The target is a WGR domain-containing protein from a Thorarchaeota archaeon.

Target sequence: MGTNSKSTGQLIQVNPINGTQQFWNGELNGKSVTIHFGKVGTPGHRGSREFPSANAAEQFLALRVRQKLEEGYKPLPLRNNRR

Starting antibody Fv, numbered sequentially along each chain: VH: EVKLVESGGGLVQPGGSLRLSCATSGFTFEDYMMAWVRQPPGKALEWLAFINNEEVFGTTDYSASVKGRFTISRDNSQSILYLQMNTLRAEDSATYYCARLDRIDDYLEYWGQGTLVTVSA VL: QVLMTQTPLSLPVSLGDQASISCRSSQSLKDLYGKSYLEWYLQKPGQSPKLLIYKVSERASGVPDRFSGSGSGTDFTLKISRVEAEDLGVYYCFQNFYRPGTFGGGTKLEIK

Predicted structure:
């Protein structure tokens, strides 16, 4: 597999009202960021964007991770989130 | 409150082009996935095209029947969904609906009233 | 991609009858936790389709409890316990678990 990719791992949010679990993860590969999100257990929604530079891609992904943590997403505490 | 209004349908010759619009209001458009679905007169519904929300950069997907001929797009600043239809054929004659997907369970939550496209010589 | 097969194509009934509509998918619509995802839409004459059921068995807001959905994996059923005149129209099953989404061919519920 690509050795240059960096993954955020899977982030999980549990809706406090109805208990629905949503996942989110991002993957950095050179100048490209891939976002994958959806309802836990389903294929979800995936998309990629190429940025002007690897640094721009990395800064974008870091910002999105921070925003997801602020929305209440949390990493899975005991698992390797390779997906 | 949530409103979807299709427009741009009409009579067009085979091989021609047409652009459909879906004006939306009552929600934060860029946060929602959107789709086009069509229905030929007296026939079944057919899913045509889908466009993601901005979280995944508005990526698109198409049914095999329209891939390469139709282009779904969105203008998030105007809250308008589009369907560009090129190389039209008689079998493309249908009522065209836009629809908004539910953010969590992806069902077709809201539908417009449809716009009729007739492809005839 | 995923083929959705509805039966019957036409279902003539008398008011008050029970009606049953079948939908079969060419691939399993079951997630990693065993939960299945299938929707039913009703299109009344001259109207846009409206959601009846999602996640196999969950009724959309305002849908009477005489409508019930069941099934799992590849086989799904919509039942109407006592058909009323307002229930007439064409019923479509729909999957959007795999891309692209796909509708069944429709079942026309009509008066005998």
């Amino acid at each position: 597999m690509g050795t240059n990719s960096k993954s955020t791992g899977q982030l999980i949010q549990v809706n406090p009202i109805n208990g629905t679990q949503q996942f989110w993860n991002g993957e950095l590969n050179g100048k490209s960021v891939t976002i994958h999100f959806g309802k836990v257990g389903t294929p979800g929604h995936r998309g990629s964007r190429e940025f002007p530079s690897a640094n721009a891609a990395e800064q974008f992904l870091a910002l999105r991770v921070r925003q997801k943590l602020e929305e209440g997403y949390k990493p899975l505490p005991l698992r390797n989130n390779r997906r | 409150e949530v409103k979807l209004v299709e427009s741009g349908g009409g009579l067009v010759q085979p091989g021609g082009s047409l652009r459909l619009s879906c004006a939306t209001s009552g929600f934060t458009f860029e946060d929602y996935m959107m789709a086009w679905v069509r229905q030929p007169p007296g026939k079944a519904l057919e899913w045509l095209a889908f466009i993601n929300n901005e979280e995944v950069f508005g990526t698109t997907d198409y049914s095999a029947s329209v891939k390469g001929r139709f282009t779904i797009s969105r203008d998030n600043s105007q809250s308008i969904l589009y369907l560009q239809m090129n190389t039209l054929r008689a079998e493309d004659s249908a009522t065209y609906y836009c629809a908004r997907l539910d953010r969590i369970d992806d069902y077709l939550e809201y539908w417009g009233q449809g716009t009729l496209v007739t492809v005839s010589a | 991609q995923v083929l959705m097969t509805q039966t019957p194509l036409s279902l003539p009934v008398s008011l008050g009858d029970q009606a049953s509509i079948s939908c079969r998918s060419s691939q399993s619509l079951k997630d990693l936790y065993g939960k299945s995802y299938l929707e039913w839409y009703l299109q009344k004459p001259g109207q846009s389709p409206k959601l009846l059921i999602y996640k196999v068995s969950e009724r959309a807001s305002g849908v009477p409890d005489r409508f019930s959905g069941s099934g799992s994996g590849t086989d799904f059923t919509l039942k109407i316990s006592r058909v009323e005149a307002e229930d007439l129209g064409v019923y479509y099953c729909f999957q959007n678990f795999y891309r692209p989404g796909t509708f069944g061919g429709g079942t026309k519920l009509e008066i005998k």

Every structure and binding effect described here is a computed prediction, and none has been measured.

The first variant is VH N53W/E55T, in CDR-H2. N53 only grazes target F37, whereas E55 lies against it, hydrogen-bonds to target W24 and forms salt bridges with target R64 and K68. The pair is predicted to destabilize the complex greatly, and the starting design remains the current lead. The variant has no reliable modelled pose. Lost charge pairing and crowding by tryptophan are both plausible causes.

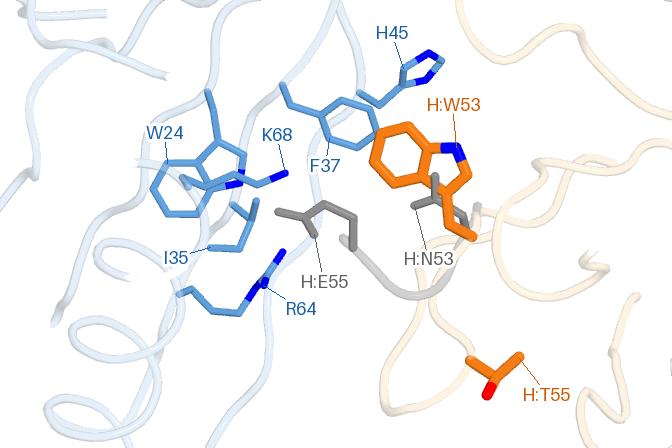
VH N53W/E55T overlaid on the starting pose near target W24, F37, R64 and K68, with old side chains gray, new ones orange and target residues blue. The close-ups each come from a single predicted structure, whose polar contacts are dashed; only those that persist from model to model count as bonds in the text.

VL Y37E replaces a CDR-L1 tyrosine that rests against target K39 and T42. This swap is predicted to stabilize the complex, and the variant becomes the current lead. The glutamate forms a salt bridge with K39, while VH N52 and V56 gain contact with target H45. An acid probably suits this spot because K39 also has the positive VL K55 close by.

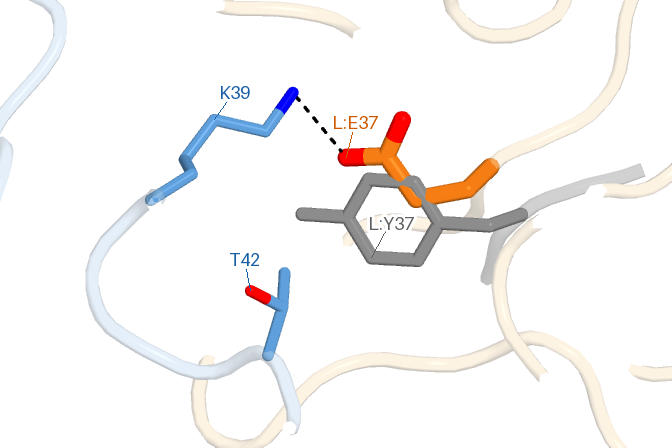
VL Y37E with target K39 and T42.

Next comes VH F50Y with VL L32A. F50, in CDR-H2, brushes target H45, and L32, in CDR-L1, touches target G41 and shares a backbone-to-backbone hydrogen bond with it. Predicted stability is essentially unchanged, so neither swap is kept. Both new residues make the same contacts as the old ones. A bond between backbones needs no particular side chain, which may explain why alanine serves.

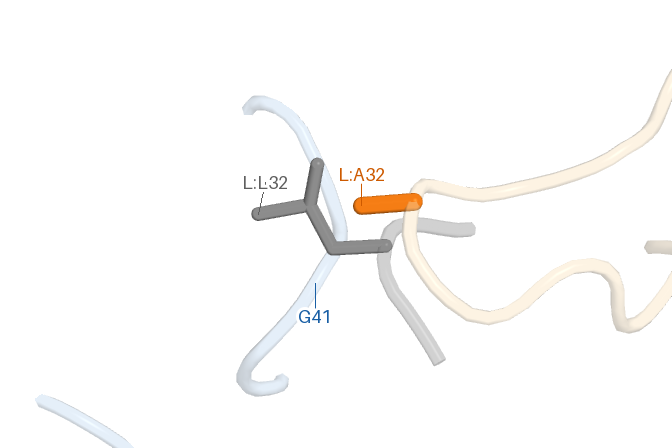
VL L32A beside target G41.

In CDR-H3, VH D106L removes an aspartate that hydrogen-bonds to target H45. The swap is predicted to destabilize the complex severely and is dropped. Leucine touches H45 but cannot hydrogen-bond to it. VH N52 and V56 also lose contacts with H45, although VH F50 gains one and VH M33 reaches target F37. The histidine seems to need a polar partner here.

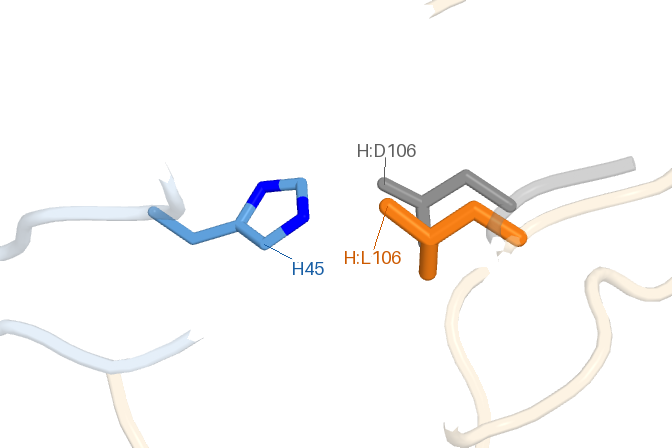
VH D106L beside target H45.

VL L32S/F97L changes the leucine at target G41 and a CDR-L3 phenylalanine lying against target T42 and P43. Together the swaps are predicted to stabilize the complex, and both enter the current lead. S32 keeps the backbone bond and adds another hydrogen bond to the G41 backbone. L97 still meets T42, and VL Y98 now reaches P43. Smaller side chains may let this target loop settle better, but the credit cannot be divided between them.

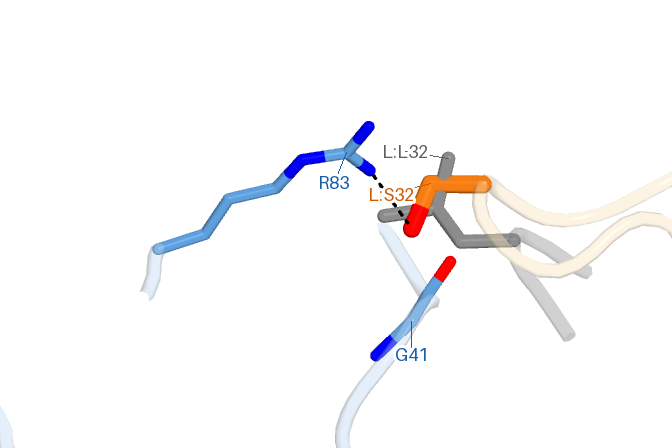
VL L32S with target G41 and R83.

VH F57Y adds a hydroxyl to a CDR-H2 ring nestled among target I35, G47, S48, R49 and F60. A large destabilization is predicted, and phenylalanine stays. Tyrosine hydrogen-bonds to the backbone of target V33 but loses contact with I35. The hydroxyl probably shifts the ring in a snug, partly hydrophobic site, at a cost the new bond does not repay.

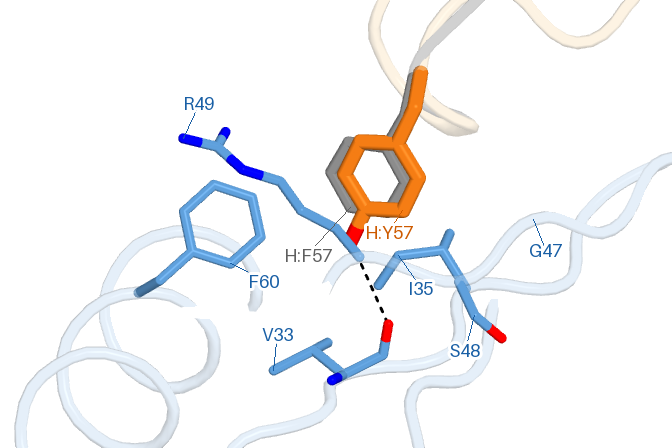
VH F57Y among target V33, I35, G47, S48, R49 and F60.

VL E37L/L97G alters the salt-bridge partner of target K39 and the leucine against target T42. This variant is predicted to destabilize the complex strongly and is set aside. Neither new residue holds a lasting contact with the target. The backbone bond from VL S32 to G41 also disappears, as do contacts from VL Y98 to target P43 and VH I104 to target Q22. The hold on the whole loop appears to loosen, through either swap or both.

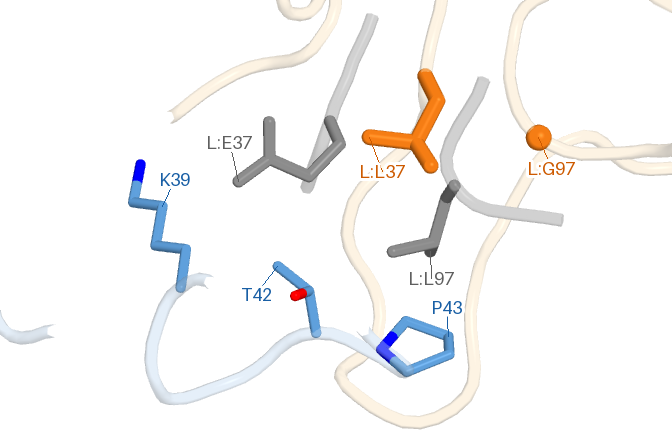
VL E37L/L97G with target K39, T42 and P43.

VL S32K puts lysine in place of the serine that hydrogen-bonds to target G41. The complex is predicted to be about as stable as before, and the current lead keeps serine. Lysine retains the backbone-to-backbone bond and the packing but lacks serine's additional bond. That extra bond therefore seems to contribute little.

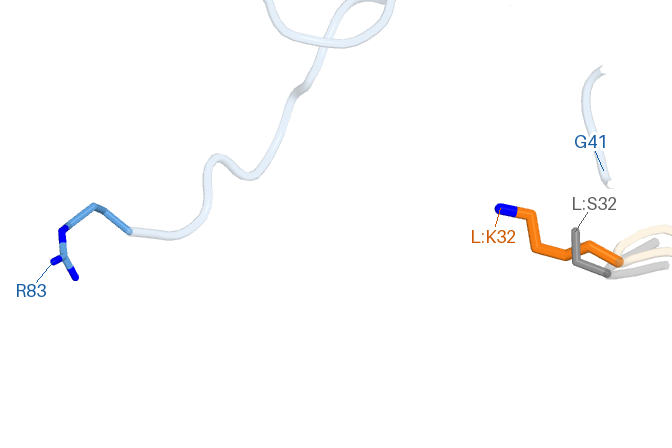
VL S32K with target G41 and R83.

VH T59P concerns a CDR-H2 threonine in only marginal contact with target R46 and G47. It is predicted to destabilize the complex greatly and is not kept. No dependable pose emerges. Proline restricts the backbone and has no amide hydrogen, so it may distort the segment that presents VH E55, V56 and F57.

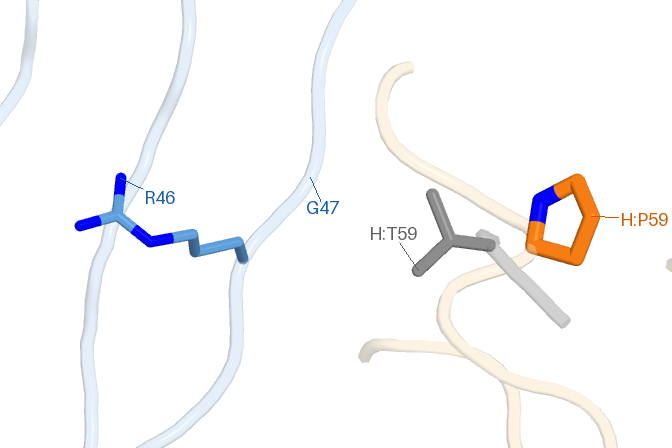
VH T59P near target R46 and G47.

The next variant pairs VH D31E with VL Y33L. D31, in CDR-H1, has no persistent target contact, while Y33, in CDR-L1, leans on target V40 and G41. The combination is predicted to stabilize the complex and becomes the current lead. E31 is likewise out of contact, and L33 touches the same residues as tyrosine did. Leucine is a reasonable hydrophobic match for V40, but the contacts do not explain the gain or show which swap supplies it.

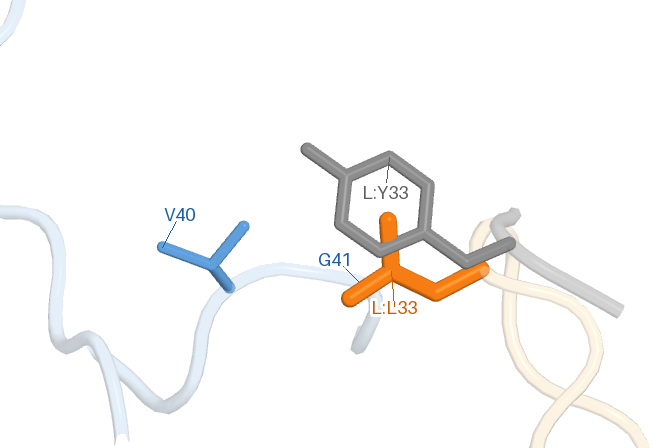
VL Y33L against target V40 and G41.

VH E55D shortens the glutamate that bridges to target R64 and K68, hydrogen-bonds to W24 and, in the current lead, lies along W24, I35 and F37. The swap is predicted to destabilize the complex, so glutamate is retained. Aspartate keeps the salt bridges and the hydrogen bond but loses the packing, and VH V56 slips off target H45. Length evidently matters here as well as charge.

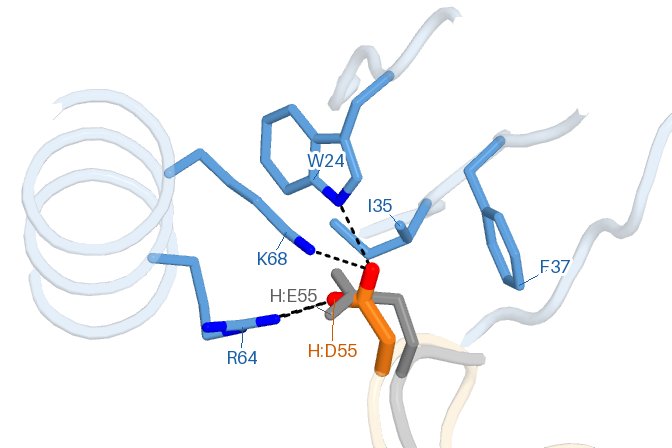
VH E55D with target W24, I35, F37, R64 and K68.

VH E30S changes a CDR-H1 residue that makes no regular contact with the target. Predicted stability hardly moves, and the swap is not adopted. Serine also stays clear of the target, so this position probably has little role in binding.

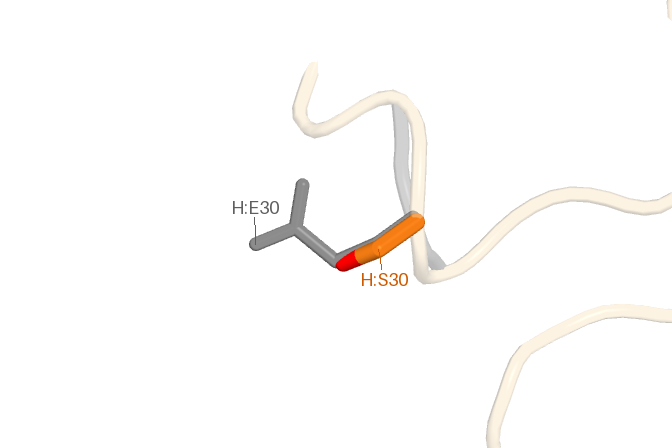
VH E30S, with no target residue near enough to draw.

VH F50V with VL D31G trims the ring that brushes target H45 and a CDR-L1 aspartate resting on target G41. The predicted effect is roughly neutral, leaving the current lead in place. V50 has no stable target contact, G31 only skims G41, and VL S32 loses its additional hydrogen bond. These contacts look dispensable, unless the two swaps offset each other.

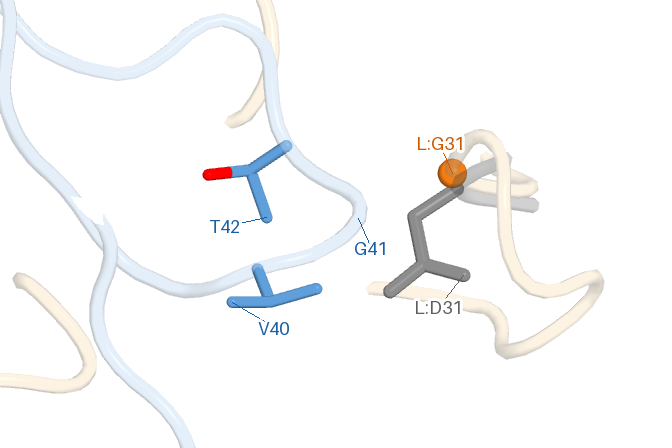
VL D31G near target V40, G41 and T42.

VH E55F exchanges the glutamate between target W24, I35, F37, R64 and K68 for an aromatic ring. This is predicted to destabilize the complex and is discarded. Phenylalanine lies against R64, without the salt bridges, the hydrogen bond or the other packing. Small gains by VH M33 at target F37 and VH F57 at target V33 apparently cannot replace them.

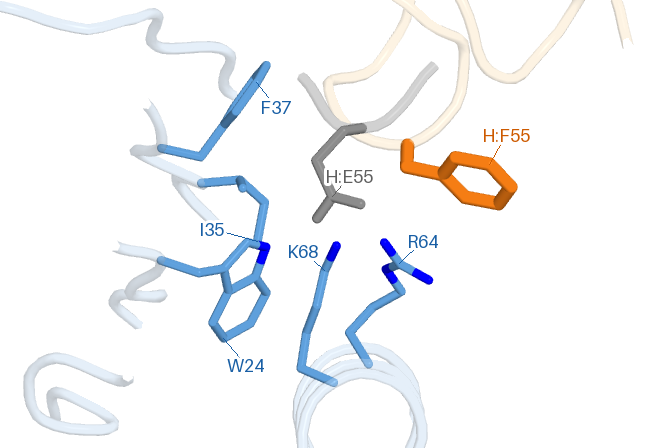
VH E55F with target W24, I35, F37, R64 and K68.

VH N52Q/F57M lengthens a CDR-H2 asparagine touching target H45 and replaces the ring seated between target I35, G47 to R49, and F60. The pair is predicted to destabilize the complex sharply, and neither swap is carried forward. Q52 hydrogen-bonds to H45, but M57 touches only R49. VH V56 also loses H45, and VL L97 and Y98 lose target P43. Poor filling of the phenylalanine's site is a likely cause, although glutamine may contribute.

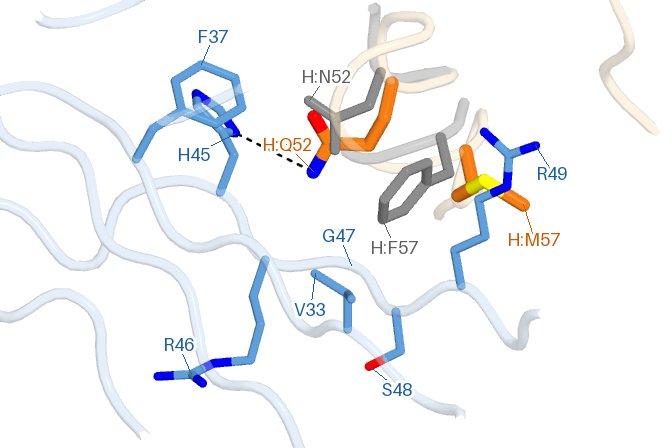
VH N52Q/F57M with target F37, H45 and R46 to R49.

VH E55M substitutes an uncharged chain of similar length for the glutamate paired with target R64, K68 and W24. The predicted destabilization is large, and the current lead stands. Methionine touches W24, F37 and K68 but makes no salt bridge or hydrogen bond. Alongside aspartate and phenylalanine, this suggests that the site needs both charge and reach. The contacts do not explain why methionine fares worse than phenylalanine.

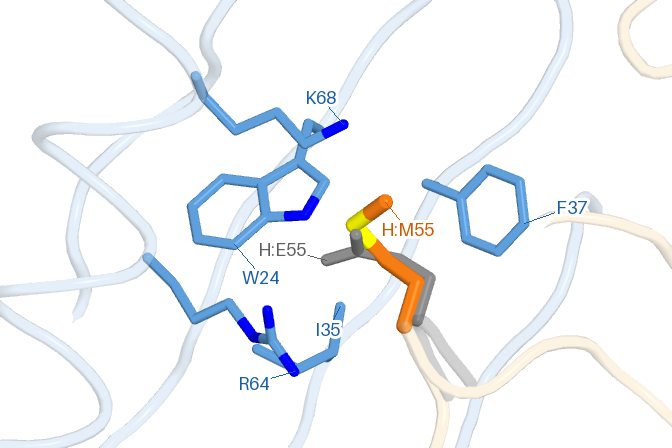
VH E55M with target W24, I35, F37, R64 and K68.

VH N53T changes a CDR-H2 asparagine that now sits against target F37. The swap is predicted to stabilize the complex, giving a new current lead. Threonine has no sustained target contact itself, but VH E54 gains a salt bridge with target R49, and VL R99 hydrogen-bonds to the backbone of target G44. The benefit is probably indirect, perhaps through a slightly different loop shape.

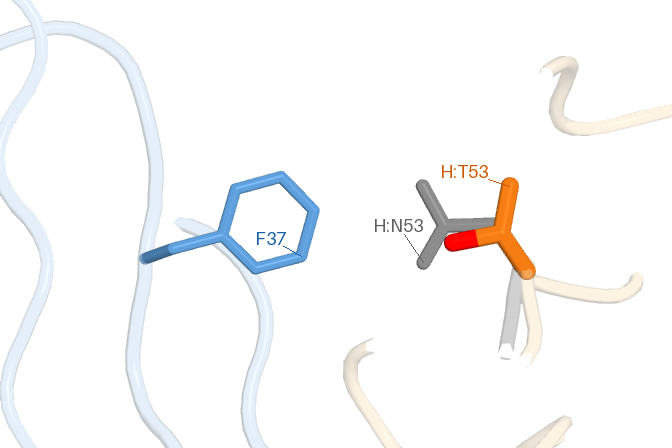
VH N53T near target F37.

VL R99K replaces the CDR-L3 arginine bonded to the backbone of target G44. No appreciable change in stability is predicted, and arginine remains. Lysine keeps that bond and adds one to target H45, while VH F50 gains contact with H45 and VH V56 loses it. Either basic residue appears adequate.

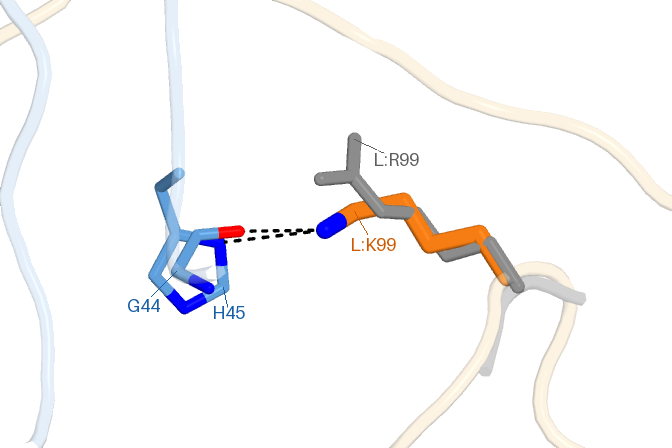
VL R99K with target G44 and H45.

The best design overall carries VH D31E/N53T and VL L32S/Y33L/Y37E/F97L. Its modelled interface is a confident one, and the complex is predicted to be far more stable than with the starting design.

Final design: VH: EVKLVESGGGLVQPGGSLRLSCATSGFTFEEYMMAWVRQPPGKALEWLAFINTEEVFGTTDYSASVKGRFTISRDNSQSILYLQMNTLRAEDSATYYCARLDRIDDYLEYWGQGTLVTVSA VL: QVLMTQTPLSLPVSLGDQASISCRSSQSLKDSLGKSELEWYLQKPGQSPKLLIYKVSERASGVPDRFSGSGSGTDFTLKISRVEAEDLGVYYCFQNLYRPGTFGGGTKLEIK

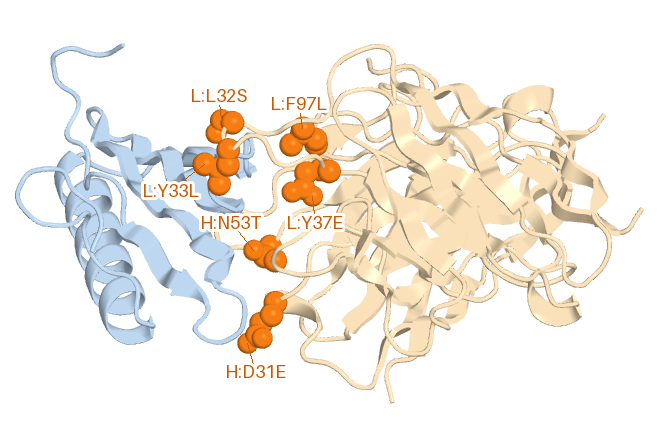
The final complex, with the target pale blue, the binder pale orange and side chains that differ from the start as orange spheres.

The predictions favor a binder anchored by CDR-H2. VH 55 wants glutamate, which reaches target R64 and K68 while bonding to W24 and lying along I35 and F37. VH 57 wants phenylalanine between target I35, R49 and F60, with VH V56 packed alongside. Threonine is preferred to asparagine at VH 53, and comes with a salt bridge from VH E54 to target R49.

Target H45 favors a hydrogen-bonding partner at VH 106, supported by VH N52. Target K39 favors acids, supplied by VL E37 and VH D105. Along the target loop from V40 to G44, the predictions favor leucines at VL 33 and 97, though each arrived with another swap, and a backbone hydrogen bond from VL 32, whose side chain can vary. Arginine or lysine serves at VL 99, and VH 30, VH 50 and VL 31 appear tolerant.

The predictions argue against shortening or neutralizing VH E55, adding a hydroxyl to VH F57, putting leucine at VH 106 or proline at VH 59, and stripping the VL 37 and 97 contacts together. An added hydrogen bond is not enough when it costs the packing that holds the interface in place.